Researcher: The target is an XRE family transcriptional regulator from Synergistota: MSLGRRIKSLRRALDLTQQNLADKVEVSRIYIQALESNRRLPSMKLLNRLAPALGVEVADLVQDLSSERPGRMQLEEVLASGELEVWYRSHKLSGQELRRVHRIIEAALEEWDEEAEGDAPNHP

The starting nanobody, numbered sequentially along its chain, is: QLQLVESGGGLVQAGGSMRLSCAASGSKFSDFMGWHRQAPGKQRELVAAILRNGTRYDDSVKGRFTISRDNTKNTVYLQMNSLKVEDTAVYYCARASTYNFEWEYWGQGTQVTVSS

Predicted starting complex, target first:
């Protein structure tokens, strides 16, 4: 997930408008819109204001740009970005195969907590 | 499978207090937690959230409601004081991850009814 999408998702999860967030970090609403659409990148000074305004740490916003955890990959980002080739054994997964794998993983994680194998998400 | 189970709802007189609980099964708290509510005929709205750097409350409940959590019990609480009739709603516990910051996991809800 891009930095702009992470900012937007968190803002919306907290029921903040773009204007609300803009006021908190002392920029224009249009500037927030540009950040969320990835047309502009925030400076580190702005990130240091954005993170507390959104109730998170800077690392939570820029996680995909960080390498503090070598070998760690966020599965959701890999499956969504389309910029990385995903291979299983000797097979390169297509976009359709990746979406199917994603659904299976979500079901399995729910079943992991309950020790049950996944049907569709509406079958626990 | 992650499940969220709310409890503690019921009937209470205006001015009274009530504590809701939300137990998460099968995993540690690694994500953001929140309470939402939906009154009849209205859209579901965020009431309170626990974030990495603190808590956030809807303006209508500030000073009256307190969200907290007990990581040893994997449980989130909503303490509701000075309840008003307009607080009547189904209350839902929800969980978001730090990856996508969307409320993806929801409990079944617990009814809170405040009588005058």

Modeller: Every structure and binding change here is a computed prediction, not a laboratory measurement.

Researcher: Does the nanobody lose affinity with R to E at position 52, N to Q at 53 and N to T at 100?

Modeller: Yes, predicted affinity falls. In CDR2, R52 forms a salt bridge with target D60 and a backbone hydrogen bond with target G55. E52 loses both and puts a negative charge near D60, a likely penalty. Binder Y99 also loses its backbone bond to target R6. New hydrogen bonds from Q53 to target E57 and from T100 to target S9 do not compensate.

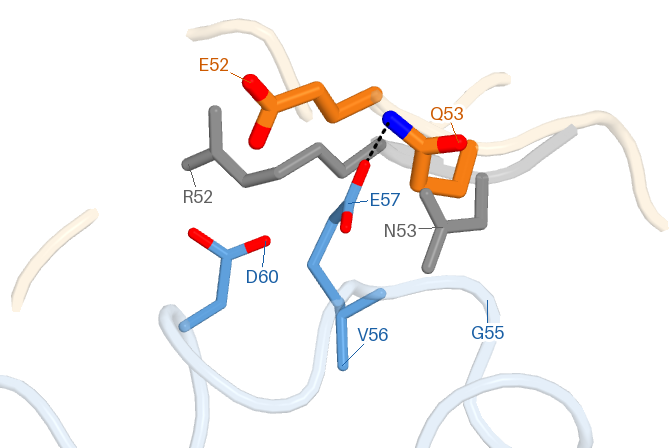
R to E at 52 and N to Q at 53 near target G55, E57 and D60, with the old binder overlaid on the new pose, old side chains gray, new ones orange and target residues blue. These views use one predicted model apiece and draw its polar contacts as dashes; the text goes by what most predictions agree on, which may be fewer bonds.

Researcher: Is N to F at position 53 with W to L at 103 favourable or unfavourable?

Modeller: Strongly unfavourable, by prediction. Originally, N53 hydrogen-bonds to the backbone of target G55 and V56, while W103 in CDR3 rests against target A13 and bonds to its backbone. Leucine lacks tryptophan's ring NH donor, but the mutant has no reliable pose to show which swap matters.

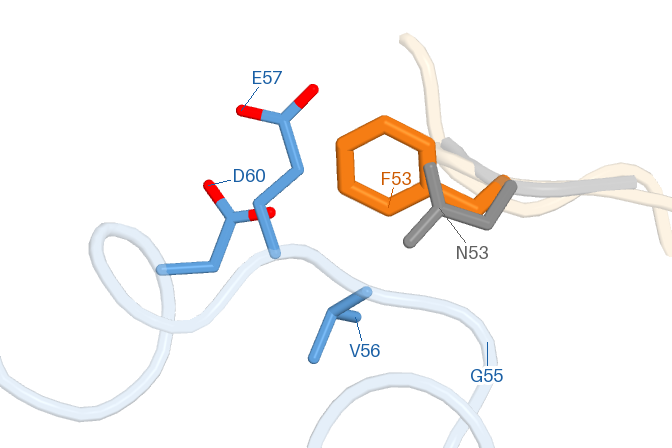
N to F at 53, overlaid on the earlier pose near target G55 and V56.

Researcher: Might Y to F at position 99, F to L at 101 and Y to F at 105 make binding poorer?

Modeller: Yes, poorer binding is expected. F101 in CDR3 sits against target R6, S9, L10 and D60, a patch leucine may cover less well. Y99 makes a backbone bond and Y105 has no lasting contact. The mutant's placement is uncertain, so this remains an inference.

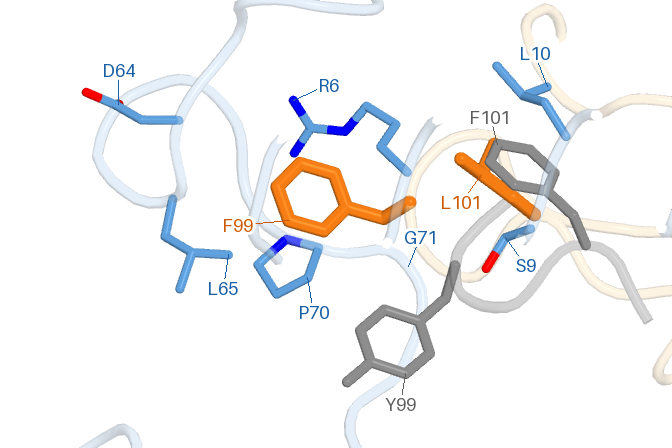
Y to F at 99 and F to L at 101, with target R6, S9 and L10.

Researcher: Does the binder attach better after S to A at position 27, R to L at 56 and Y to W at 99?

Modeller: No, it is predicted to attach less well. Binder R56 touches target L14 and bonds to the backbone of target A53, though it lies near the target's positive K24. Leucine removes both the charge and the side-chain donors. Without a dependable pose, the cause stays open.

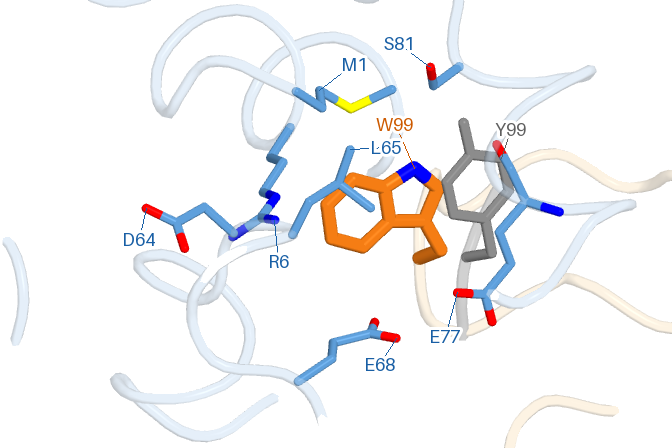
Y to W at 99, with target M1, R6 and D64.

Researcher: How would F to L at position 101 and W to Y at 103 change the interaction?

Modeller: They are expected to weaken it greatly. Both swaps shrink aromatic residues lying along the target helix from R6 to A13. Lost surface contact is plausible, although the mutant cannot be placed reliably.

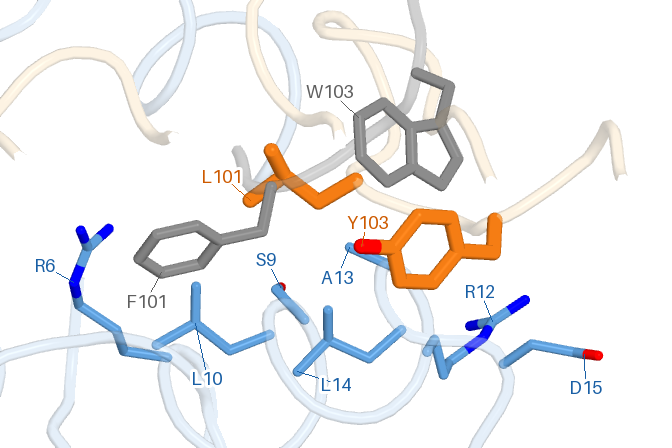
F to L at 101 and W to Y at 103, with target R6, L10 and A13.

Researcher: Is N to R at position 53 with R to H at 56 an upgrade?

Modeller: Yes, a predicted upgrade, and it becomes the current lead. R53 keeps the backbone bond to target G55 and adds a salt bridge with target E57. H56 touches target L14 and L16, bonds to the backbone of L14 instead of A53, and avoids the like charge at target K24. Either swap could be responsible. The pose shifts, and binder Y99 loses its bond to target R6.

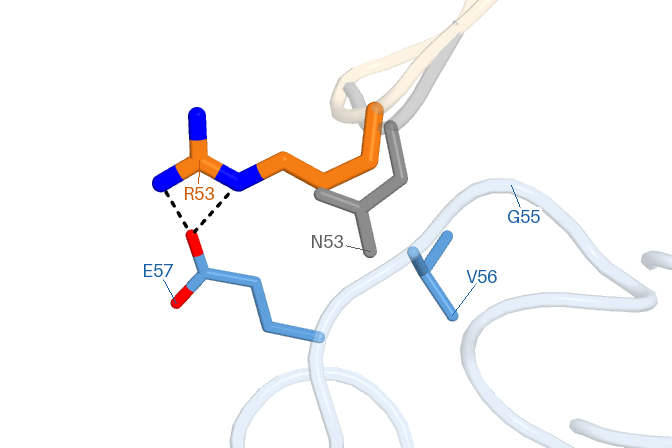
N to R at 53 near target G55, V56 and E57, with the old binder overlaid on the new pose.

Researcher: Does that lead lose affinity with R to Y at position 53 and Y to R at 99?

Modeller: Yes, computed affinity drops. Y53 keeps the backbone bond and lies against target P52, G55 and V56, but gives up the E57 salt bridge. In the lead, Y99 contacts target R69, whereas R99 only grazes target M1, R6 and D64. Either loss may contribute.

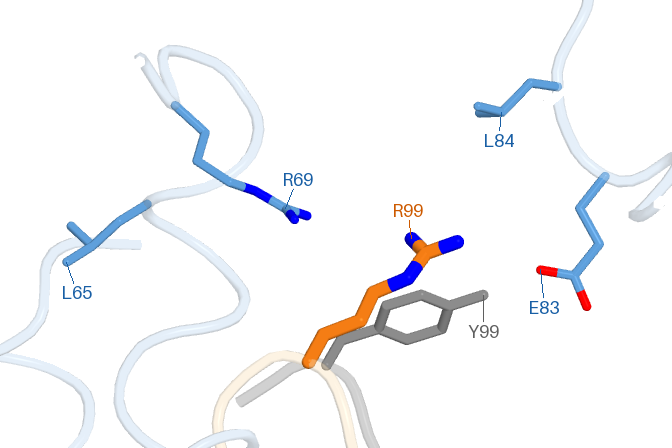
Y to R at 99, with target L65, R69, E83 and L84.

Researcher: State whether R to K at position 95, W to F at 103 and Y to Q at 105 favour binding.

Modeller: They are predicted to be unfavourable. F103 cannot make tryptophan's hydrogen bond and hardly reaches target A13. Positions 95 and 105 have no stable contact before or after, which points toward 103. A new contact between binder Y99 and target L84 is not enough.

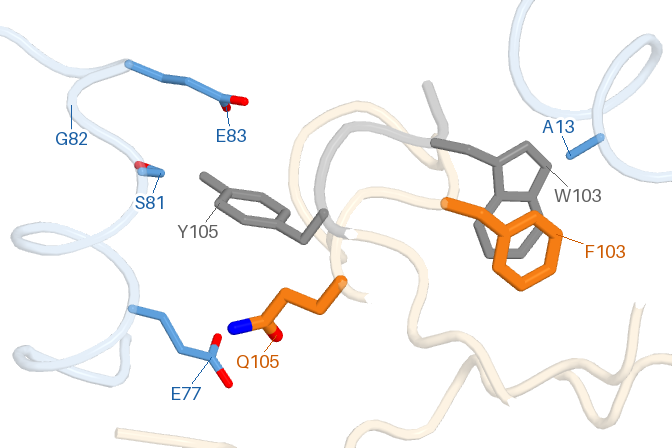
W to F at 103 and Y to Q at 105, with target A13, S81 and E83.

Researcher: Might L to H at position 51, Y to Q at 99 and F to W at 101 give poorer binding?

Modeller: Yes, that is the expectation. H51 bonds to the backbone of target G55 but abandons leucine's contact with target L14. W101 reaches further, to target V56 and D60, while Q99 loses target R69. In the shifted pose, binder R52 and R53 both lose their backbone bonds to G55, which may outweigh the gains.

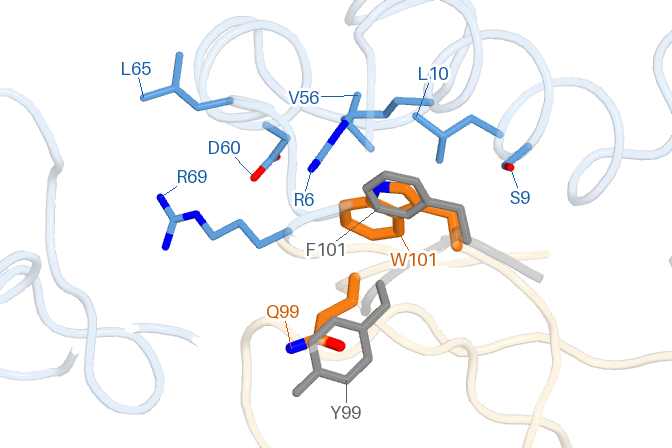
F to W at 101 and Y to Q at 99, with target R6, V56, D60 and R69.

Researcher: Is attachment better after Y to R at position 99 and W to L at 103?

Modeller: No, modelled attachment is much poorer. The swaps remove the rings that meet target R69 and A13. No trustworthy pose emerges, but the result matches the other mutants lacking W103.

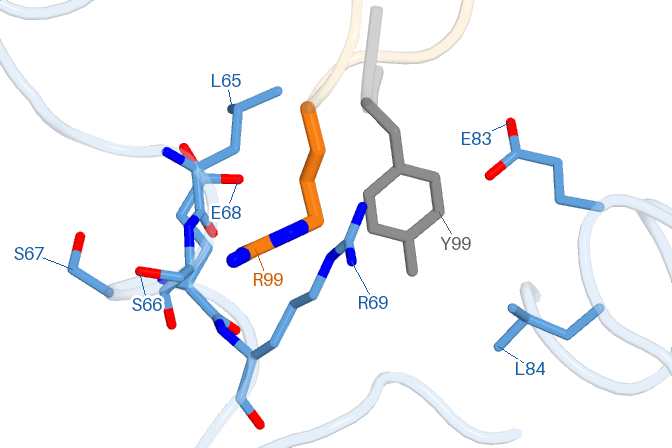
Y to R at 99, overlaid on the earlier pose near target L65 and R69.

Researcher: How would S to Q at position 30, H to W at 56 and Y to R at 105 affect binding?

Modeller: They would weaken it sharply, by prediction. Of the original residues, only H56 steadily touches the target. Tryptophan may fit poorly beside target L14 and L16, though the pose is too uncertain to confirm that.

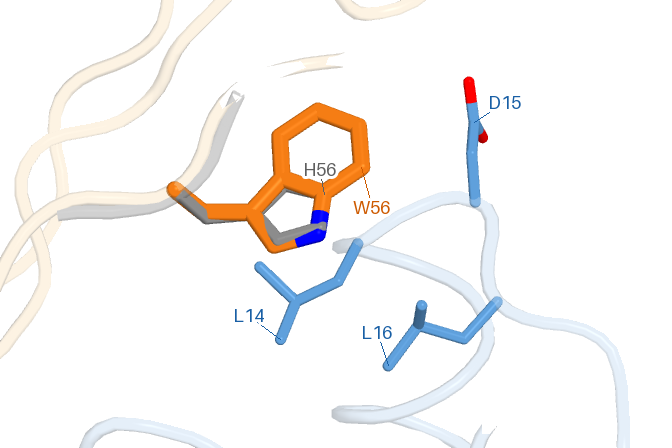
H to W at 56, overlaid on the earlier pose beside target L14, D15 and L16.

Researcher: Is S to T at position 27, L to V at 51 and S to Y at 97 an upgrade?

Modeller: No, a predicted downgrade. L51 spans target L14 and G55, while the shorter valine reaches only G55. Positions 27 and 97 make no lasting contact either way, so the lost hydrophobic contact is the likeliest cause.

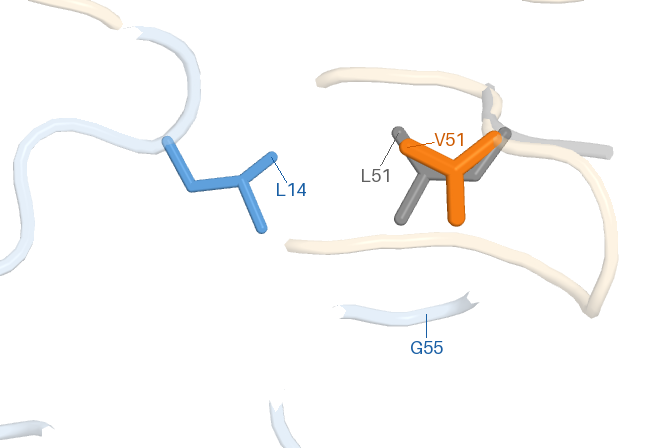
L to V at 51 near target L14 and G55, with the old binder overlaid on the new pose.

Researcher: Is affinity lost with L to I at position 51, W to L at 103 and Y to L at 105?

Modeller: Yes, a large loss is predicted. L103 cannot reproduce the ring's bond to target A13, and isoleucine branches closer to the backbone than leucine, perhaps fitting target L14 less well. The new contacts cannot be assigned with confidence.

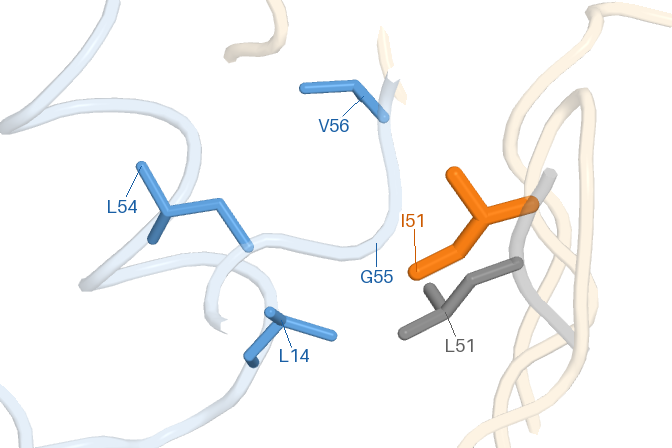
L to I at 51, with target L14, L54, G55 and V56.

Researcher: Is L to A at position 51 with R to N at 52 favourable or unfavourable?

Modeller: Unfavourable in the prediction, with a different pose. A51 loses target L14 and only brushes G55. N52 loses the salt bridge to target D60 and the backbone bond to G55. These shorter side chains seem to loosen CDR2's hold.

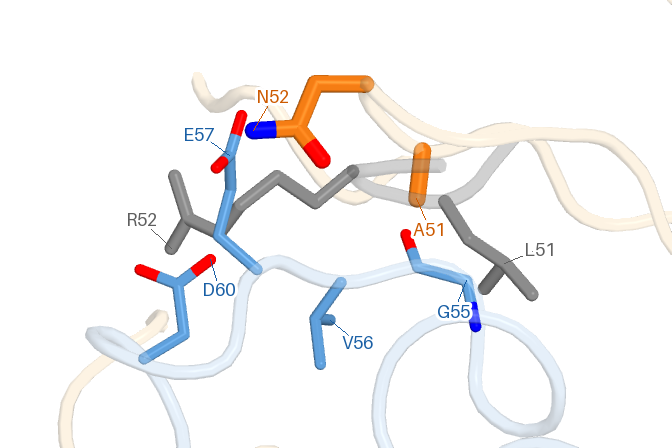
L to A at 51 and R to N at 52 near target G55 and D60, with the old binder overlaid on the new pose.

Researcher: Might H to Y at position 56, T to S at 98 and N to D at 100 reduce binding?

Modeller: Yes, weaker binding is expected. Y56 merely skims target L14 and L16 and lacks histidine's bond to the L14 backbone, so the larger ring may suit this spot less. Framework L46 also slips off target D15. Positions 98 and 100 have little or no contact either way.

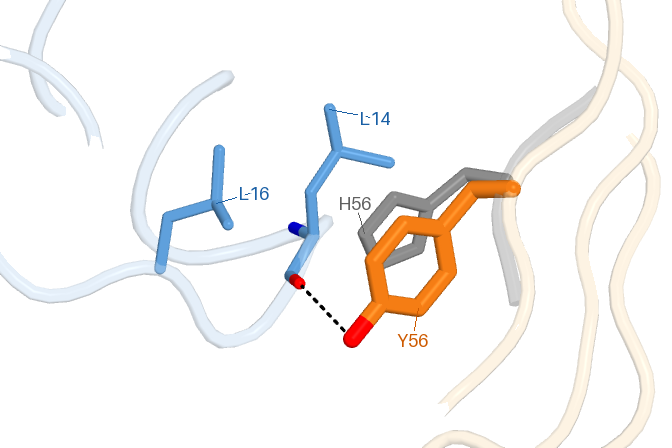
H to Y at 56, with target L14 and L16.

Researcher: Does the binder attach better with D to G at position 31, L to I at 51 and R to K at 53?

Modeller: No, less well in the prediction. I51 misses target L14, as valine does. K53 keeps the salt bridge to target E57, but both it and binder R52 lose their backbone bonds to target G55, suggesting that charge alone is insufficient. Binder Y99 regains its bond to target R6, and position 31 stays uninvolved.

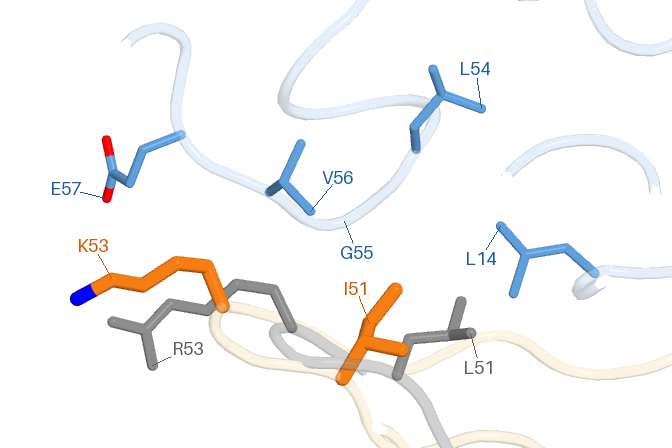
L to I at 51 and R to K at 53, with target L14, G55 and E57.

Researcher: How would A to L at position 96, N to S at 100 and E to D at 104 change the interaction?

Modeller: They are predicted to strengthen it greatly, making this the current lead. L96 lightly touches target L10 and A13, where alanine has no steady contact. S100, like asparagine, grazes target M1 and S9, and position 104 still has no stable partner. As the pose shifts, binder Y99 gains a backbone bond to target R6, while L46 stops resting on target D15. CDR3 may settle better, but these modest changes do not explain so large a gain.

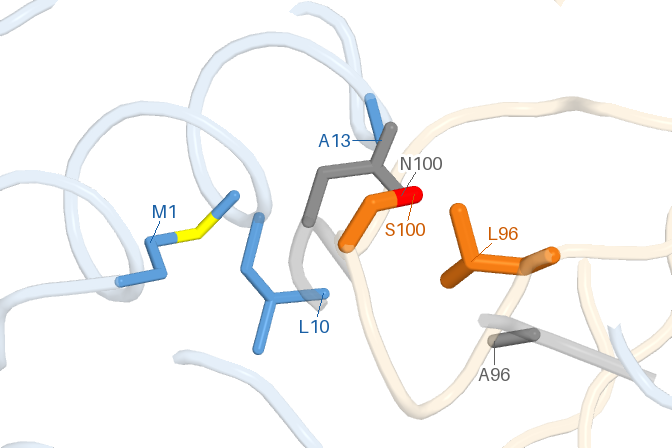
A to L at 96 and N to S at 100, with target M1, L10 and A13.

Researcher: On that lead, is R to V at position 53, T to S at 98 and S to D at 100 an upgrade?

Modeller: No, more of a predicted sidegrade, so the lead stays. V53 loses the salt bridge but keeps the backbone bond to target G55 and contact with V56 and E57. S98 retains the backbone bond that T98 now makes to target R6, and D100 gains a salt bridge with target R72. Either the E57 bridge is dispensable or the new one offsets its loss.

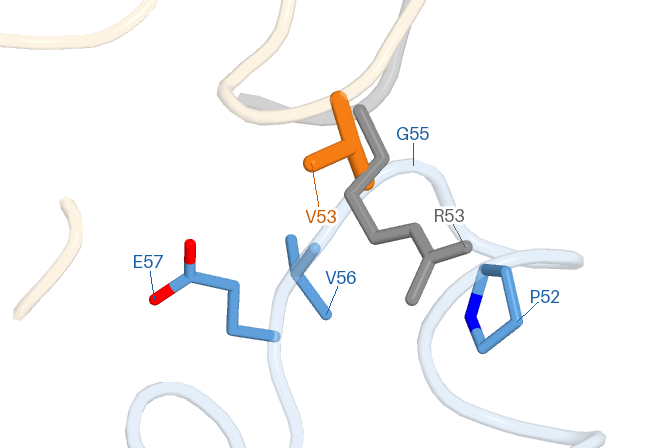
R to V at 53 near target P52, G55, V56 and E57, with the old binder overlaid on the new pose.

Researcher: Does the binder lose affinity with A to L at position 49, T to S at 98 and F to L at 101?

Modeller: Yes, predicted affinity falls steeply, with no reliable pose. A49 just reaches target L14, so leucine might crowd it, and L101 removes the ring beside target R6, S9, L10 and D60. S98 also appears in the neutral mutant, making it a less likely cause.

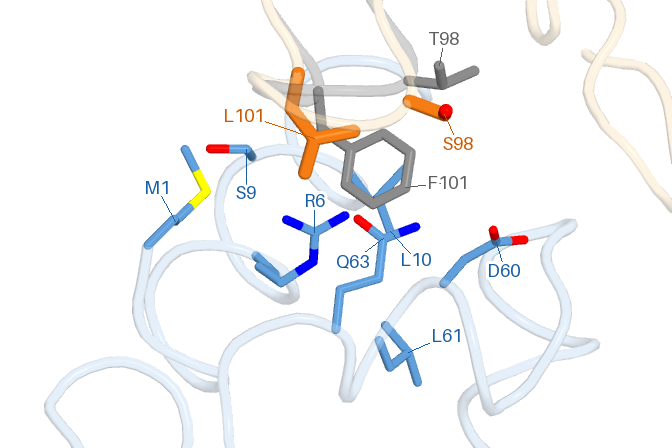
F to L at 101 and T to S at 98, with target R6, S9, L10 and D60.

Researcher: Which design is best overall?

Modeller: The one carrying R53, H56, L96, S100 and D104, which has a confidently modelled interface and is predicted to bind far better than the start: QLQLVESGGGLVQAGGSMRLSCAASGSKFSDFMGWHRQAPGKQRELVAAILRRGTHYDDSVKGRFTISRDNTKNTVYLQMNSLKVEDTAVYYCARLSTYSFEWDYWGQGTQVTVSS

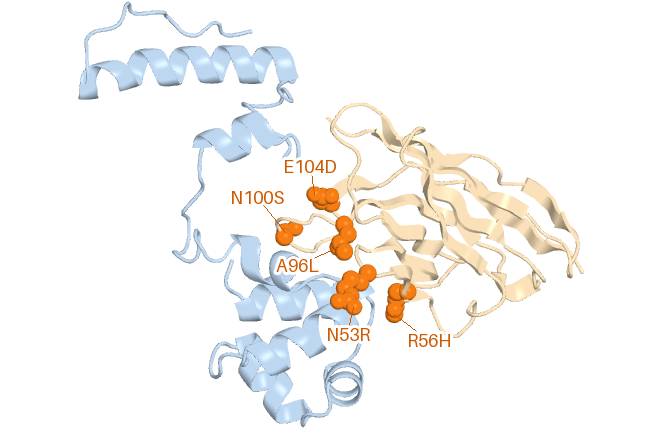
The whole final complex, with the target pale blue, the binder pale orange and side chains that differ from the start as orange spheres.

Researcher: What does this target want from a binder?

Modeller: The predictions favour a CDR2 that pairs its backbone with target G55 through positions 52 and 53. They prefer leucine at 51 to reach target L14, arginine at 52 for target D60, and histidine at 56 for the L14 backbone. Arginine at 53 suits target E57, though valine is tolerated in one combination. Binder F32 and L46 add contact with target V56 and L14, but are untested.

In CDR3, they favour F101 and W103 along the target helix, backbone bonds from 98 and 99 to target R6, and L96, S100 and D104 as a set. They argue against a negative or short residue at 52, larger rings at 56, and replacing L51, F101 or W103. Every mutant combines swaps, so each single-position preference remains an inference.